# Substitutions in a minibinder against a Sphingomonas immunity protein

The target was a contact-dependent growth inhibition system immunity protein from Sphingomonas.

Target sequence: MSRKRYQLRTEIEQRWPTLYQFLAAYCHQEWPCFHESIGAAIDTAISHYTTEARQRVLKEWRNCNETLMSVDDVRFALNDGFGVCMMFRKPIDGRNFWNTVYDKLIVSVRDEFGERWNP

Starting binder: MSPKARAVIELFRRVGRRLLRRFPDSRAVRDMEDYIDELERDYEGDPKADPAEIYALLSRKFREAQRAARR

The two are predicted to dock like this:
Amino acid sequence: MSRKRYQLRTEIEQRWPTLYQFLAAYCHQEWPCFHESIGAAIDTAISHYTTEARQRVLKEWRNCNETLMSVDDVRFALNDGFGVCMMFRKPIDGRNFWNTVYDKLIVSVRDEFGERWNP
Amino acid sequence: MSPKARAVIELFRRVGRRLLRRFPDSRAVRDMEDYIDELERDYEGDPKADPAEIYALLSRKFREAQRAARR
């Protein structure tokens, strides 16, 4: 367990450092002390990140989505890889969260940069 | 320091005070409060203080303090 988790987290930190920090810092195990919901935690992170940083997160999200997250069940990668401390009851709940991160970020960038912006 | 960075520091102070009330004898929680004061001093004169960077530093310190206090 700890070796597999360590290897996964090391890969994530190396390949997707900005996305990792975005999720891990705001969605860590104590996030309920700070935010009303996991969605609110993501909204707070978005509000703290510059447009450039949010664009970088989106580019990393897309690359990760085409590789590590190109699987049926993303919950292990979210929980043990990215450190998102939330119980996902079913595989679809993990996928929905992963997609929500993208959806909130892309809207925030397009509101500032234009509807044609793509990662 | 920017208003968003100030708000992050204030948020962690509020949450840290609640943690201290729960664990009043914890050195780790008191050390966290000292760390918040140190970060405030370090960023006070920086108009470009990054709220995301400050949040990440304080989140890590908070998790460490919470874990240590529960031992």

All structures and binding outcomes described here were computed, not measured.

## Val15→Ala

The predicted binding outlook for Val15→Ala was negative. Valine, on the binder's first helix, had touched the target's Cys33 and Phe34, whereas alanine reached only Phe34. Losing the branched side chain probably left this hydrophobic patch less well covered.

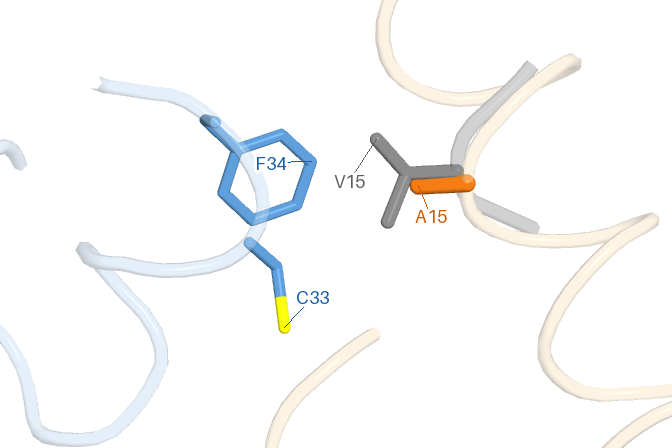
Val15→Ala beside target Cys33 and Phe34, with the old side chain gray, the new one orange and target residues blue. Here and below, any dashes link polar atoms that lie close in one sampled model; the discussion ignores those that don't recur across predictions.

## Ser2→Gly

For Ser2→Gly, the computed binding call was essentially unchanged. Neither residue held a lasting target contact from this loop at the binder's amino terminus, and serine stayed.

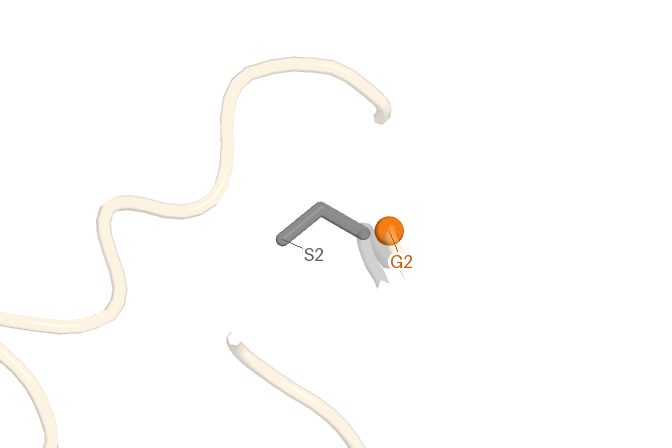
Ser2→Gly, with no target residue close enough to draw.

## Met32→Leu

With Met32→Leu, predicted affinity rose, and this mutant became the working design. Neither side chain steadily engaged the target from the second helix, so contacts did not explain the gain. Leucine may have steadied the binder's own fold.

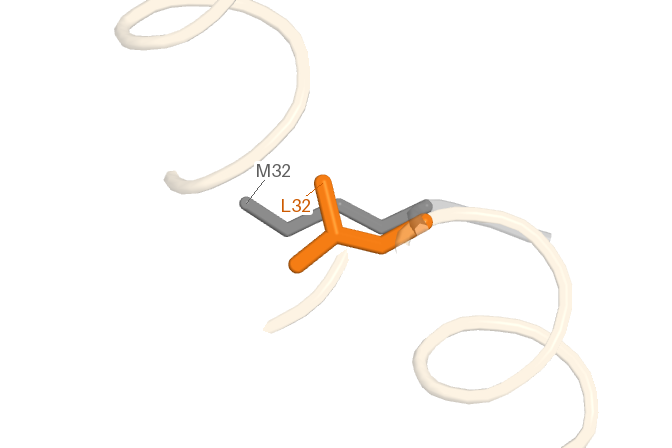
Met32→Leu, with no target residue near enough to show.

## Tyr55→His

On this prediction, Tyr55→His made binding much weaker. From the third helix, tyrosine had lain against the target's Ala25, Tyr26, His35 and His48 and hydrogen-bonded to His35. The mutant could not be placed reliably, suggesting that histidine was too short to span this site.

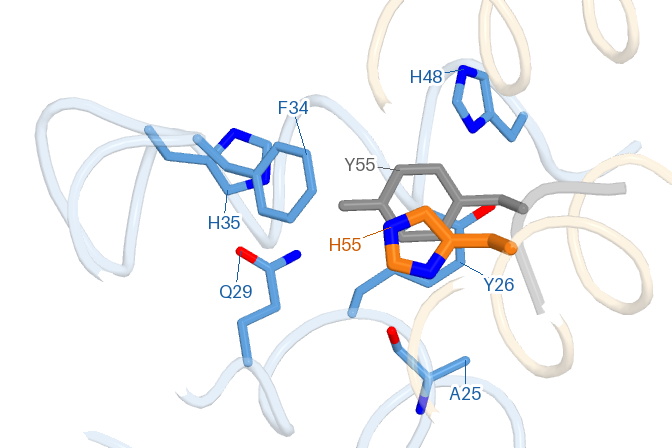
Tyr55→His among target Ala25, Tyr26, Gln29, Phe34, His35 and His48.

## Val15→Ala/Pro51→Lys

Following Val15→Ala/Pro51→Lys, the binder was expected to bind far less tightly. Val15 had rested against target Phe34, and Pro51, early in the third helix, against target His48. No dependable complex emerged. The drop exceeded that seen earlier with Ala15 alone, hinting that lysine added to the damage.

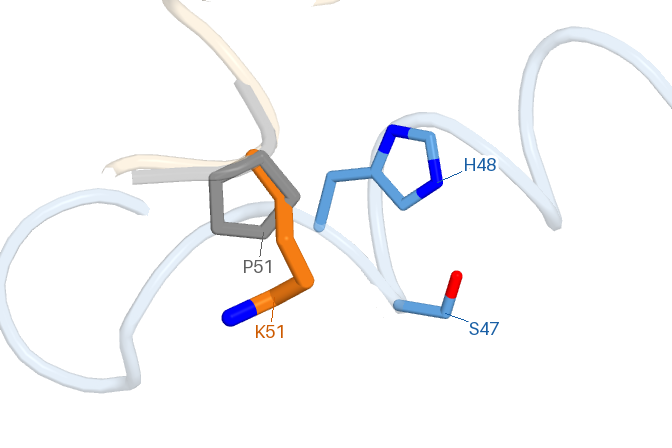
Pro51→Lys near target Ser47 and His48.

## Ala52→Leu

The modelled outlook for Ala52→Leu was strongly negative. Alanine's methyl group had nestled against the target's His48 and Tyr49, and with leucine the binding mode became uncertain. There was probably no room for a larger side chain.

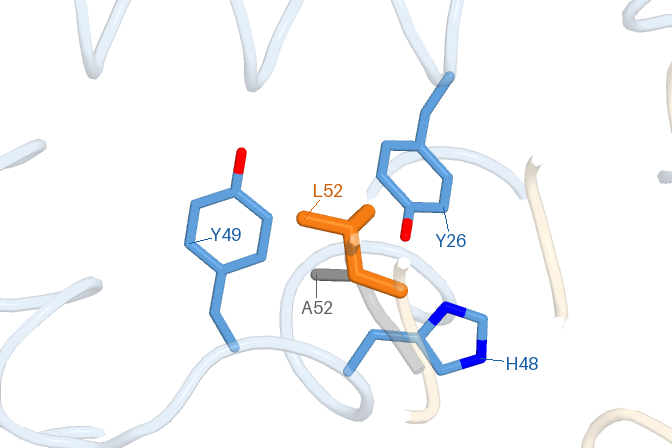
Ala52→Leu beside target Tyr26, His48 and Tyr49.

## Phe12→Leu

For Phe12→Leu, the predicted call was greatly weakened binding. Leucine still met target Phe34 from the first helix, but the surrounding interface shifted. Binder Leu11 lost Phe34, while Tyr55 and Ser59 gave up contacts with target Ala25 and picked up Phe34. Binder Val8 also reached target His48. A flat ring may have been needed to seat Phe34 properly.

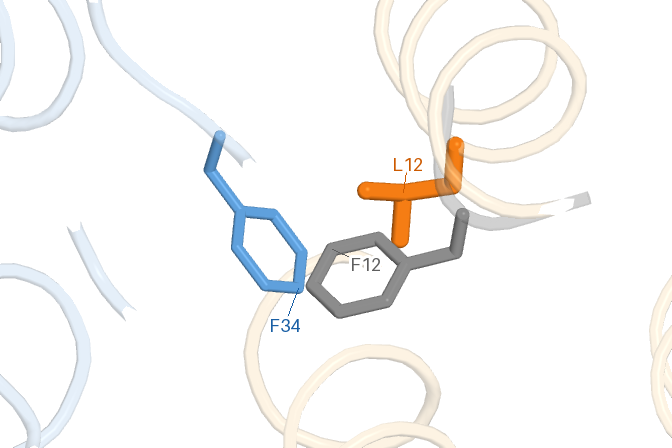
Phe12→Leu against target Phe34.

## Phe12→His

With Phe12→His, computed affinity increased, and His12 joined Leu32 in the working design. Histidine kept the Phe34 contact, binder Val15 regained target Cys33, and binder Phe62 lost target Glu30. The result fitted a preference for an aromatic ring, though these contacts hardly explained histidine's advantage over phenylalanine.

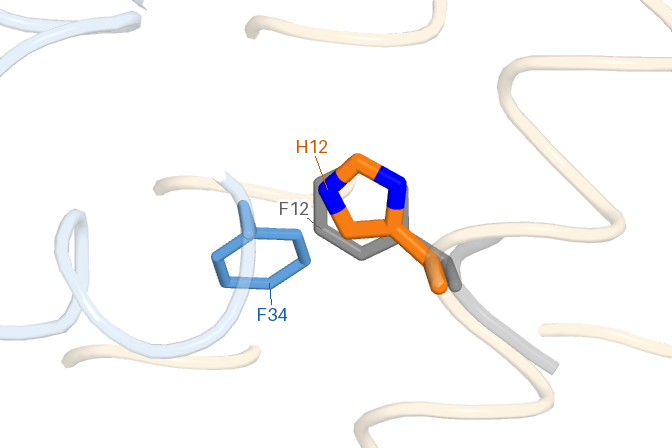
Phe12→His against target Phe34.

## Leu11→Ala/His12→Phe

Leu11→Ala/His12→Phe was predicted to weaken binding. Phe12 met target Phe34 as histidine had, but Ala11 only grazed the ring that leucine had covered. Both the thinner packing and the reversal of a favorable substitution could have contributed.

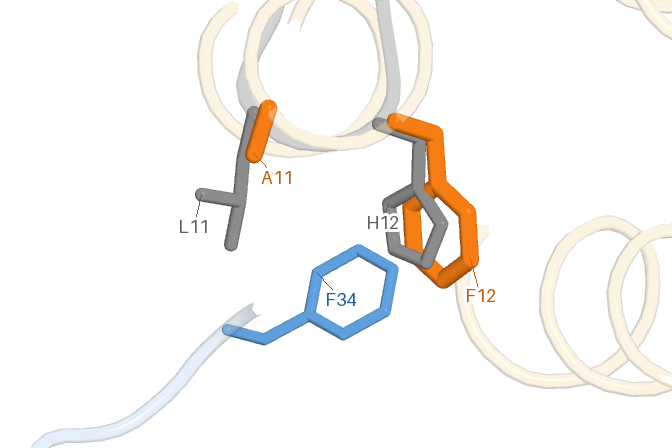
Leu11→Ala/His12→Phe around target Phe34.

## Pro51→Lys/Tyr55→His

After Pro51→Lys/Tyr55→His, the expected grip on the target was far looser. Both original residues had leaned on target His48, and the mutant found no convincing position. Since His55 alone had already been very costly, this said little about lysine.

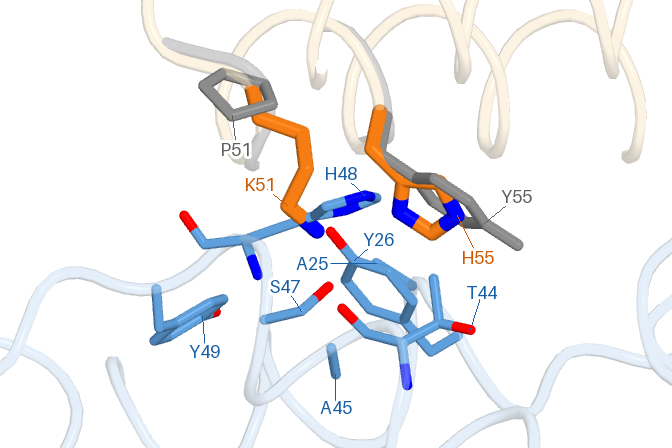
Pro51→Lys/Tyr55→His laid onto the earlier design's pose, with target Ala25, Tyr26, Thr44, Ala45, Ser47, His48 and Tyr49.

## Tyr55→His

The computed outlook for Tyr55→His, now on the His12 background, was sharply negative. This time the mutant could be placed. Histidine touched the target's Ala25 and Tyr26 and hydrogen-bonded to the Ala25 backbone, but lost the His48 contact and the bond to His35. The new bond apparently could not replace the reach of tyrosine's ring and hydroxyl.

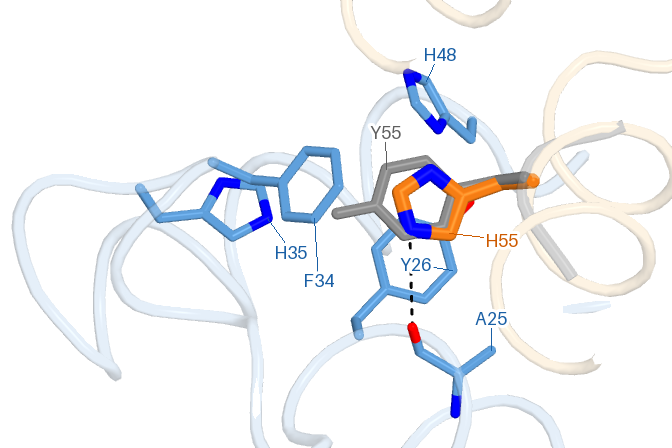
Tyr55→His with target Ala25, Tyr26, Phe34, His35 and His48.

## Gly45→Asp

For Gly45→Asp, the modelled call was about level with the working design. Neither residue made steady target contact from this binder loop, so the added charge presumably faced solvent. Glycine was retained.

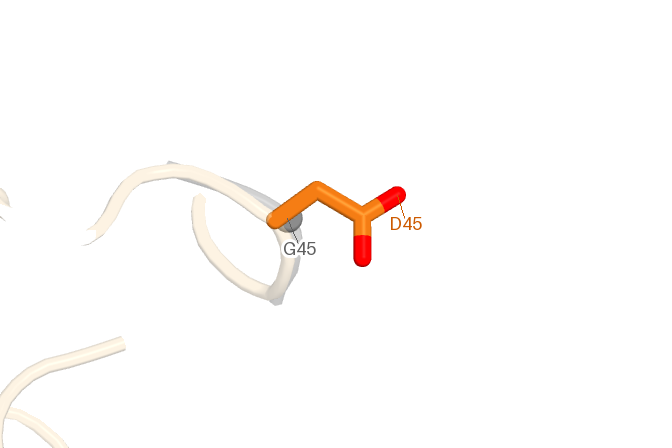
Gly45→Asp, with no target residue within drawing range.

## Val15→Ala

When Val15→Ala was introduced alongside Leu32 and His12, predicted affinity fell. Alanine again kept target Phe34 and lost Cys33. Contacts gained between binder Tyr55 and target His35, and between binder Phe62 and target Glu30, evidently did not compensate.

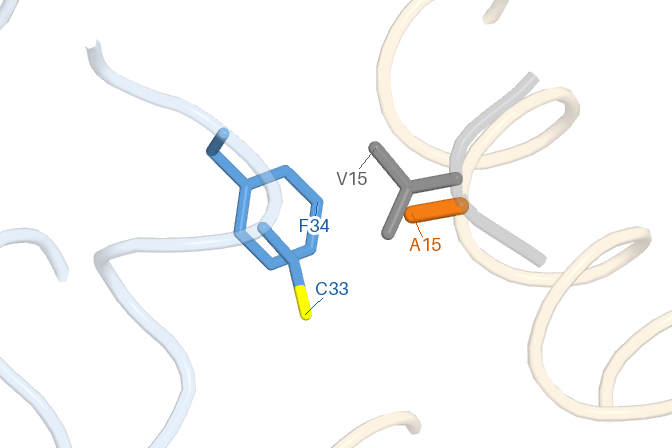
Val15→Ala next to target Cys33 and Phe34.

## Pro51→Lys/Ser59→Val

By this prediction, Pro51→Lys/Ser59→Val made binding far weaker, and no trustworthy arrangement emerged. Ser59, midway along the third helix, had hydrogen-bonded to the target's Ala25 backbone and His28, which valine's side chain cannot do. Lysine also replaced the proline against His48, so the blame could not be divided.

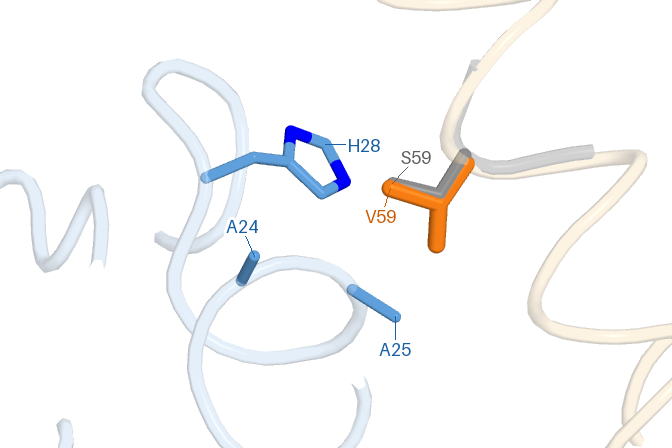
Ser59→Val laid onto the earlier design's pose, near target Ala24, Ala25 and His28.

## Pro51→Leu

Following Pro51→Leu, the binder was expected to bind less tightly. Leucine preserved the contact with target His48, but binder Lys4 lost its hydrogen bond to the target's Ser47 backbone, while binder Gln66 gained packing against target Gln29. Proline's compact, rigid ring probably let this end of the binder sit closer.

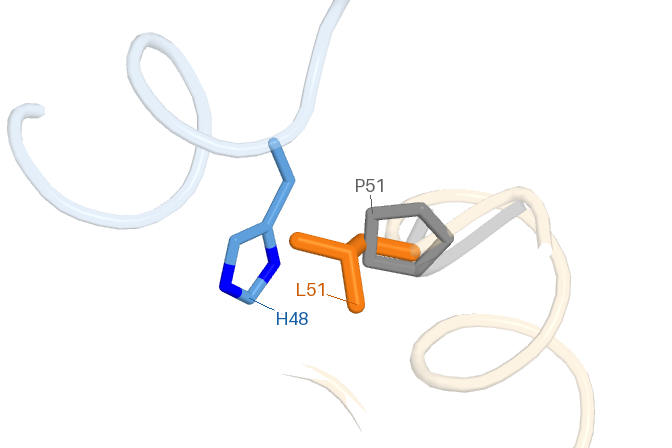
Pro51→Leu beside target His48.

## Tyr55→His/Phe62→Tyr

The predicted outlook for Tyr55→His/Phe62→Tyr was very poor, and the complex could not be modelled with confidence. Phe62 had adjoined target Phe34, and tyrosine added a hydroxyl to that nonpolar side chain. Its effect remained unknown, because losing Tyr55 could alone account for the result.

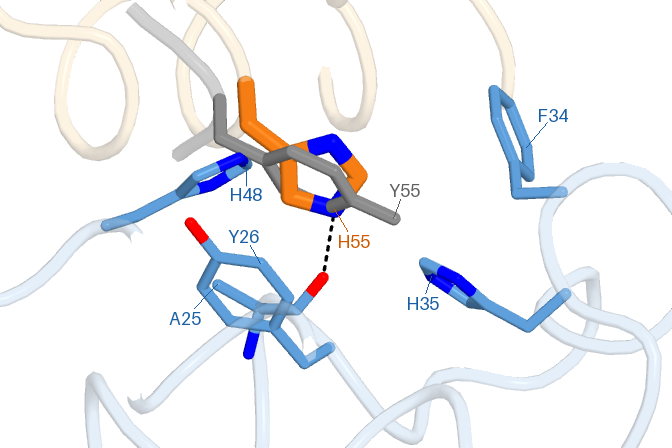
Tyr55→His surrounded by target Ala25, Tyr26, Phe34, His35 and His48.

## His12→Phe/Gln66→Lys

For His12→Phe/Gln66→Lys, the computed call was improved binding, and both substitutions entered the working design. Late in the third helix, Gln66 had hydrogen-bonded to the target's Gln29 and Glu30, whereas lysine formed a salt bridge with Glu30. Phe12 kept target Phe34, and binder Phe62 gained target Glu30 and Cys33, although binder Ala56 lost target Gln21. Because histidine had earlier outperformed phenylalanine at position 12, the charge pair was the likelier source of the gain.

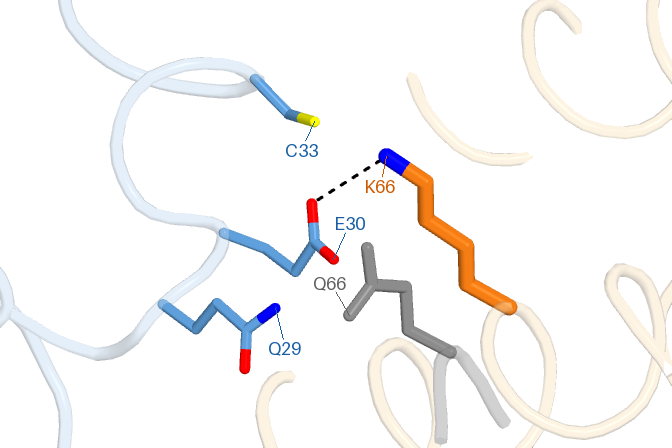
Gln66→Lys near target Gln29, Glu30 and Cys33.

## Val8→Lys

With Val8→Lys, modelled affinity dropped steeply. Valine had pressed against target His48 from the first helix, and the mutant adopted no reliable binding mode. A long, charged side chain probably fitted poorly into this close, nonpolar contact.

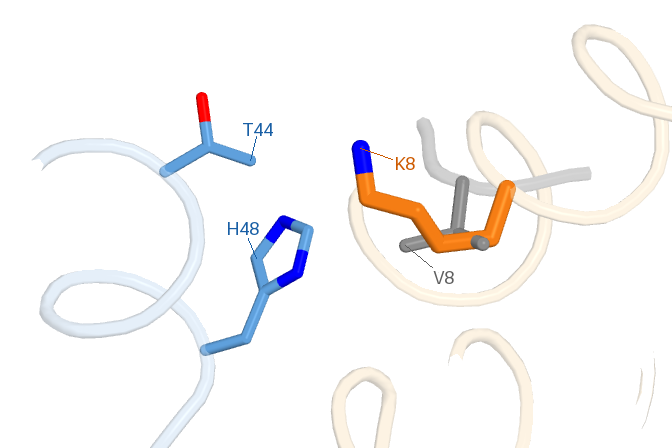
Val8→Lys near target Thr44 and His48.

## What this target wanted

The best design carried Met32→Leu/Gln66→Lys, with position 12 back at phenylalanine. It was predicted to bind far better than the starting binder, through a confidently modelled interface.

Final binder: MSPKARAVIELFRRVGRRLLRRFPDSRAVRDLEDYIDELERDYEGDPKADPAEIYALLSRKFREAKRAARR

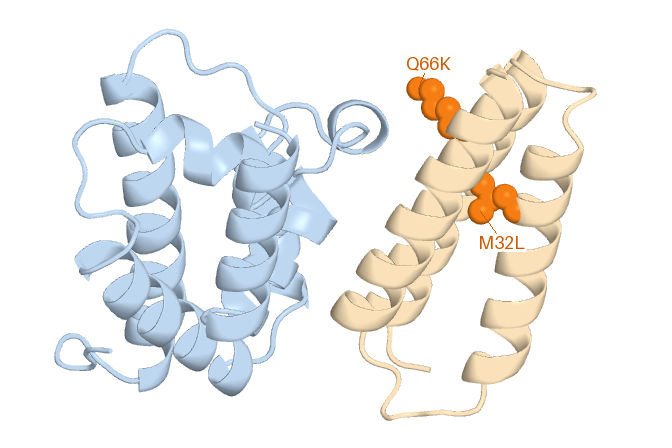
The final complex, with the target pale blue, the binder pale orange and side chains that differ from the start as orange spheres.

The predictions favored a binder whose first and third helices enclosed the target's Phe34 and His48. Around Phe34, that meant an aromatic ring at binder position 12, either histidine or phenylalanine, and valine over alanine at 15. Leu11 and Phe62 completed the patch, though neither was changed alone. Around His48, the preference was for compact nonpolar residues at binder positions 8, 51 and 52, and for Tyr55, which also hydrogen-bonded to target His35.

The polar contacts paired binder Lys4 with the target's Ser47 backbone, Ser59 with the Ala25 backbone and His28, and Lys66 with Glu30, where a positive charge appeared to help. Away from the interface, leucine was favored at binder position 32, while the loop substitutions at 2 and 45 made little difference. The predictions argued against shortening Tyr55, removing the ring at 12, trimming Val15, or adding bulk or charge beside the target's His48.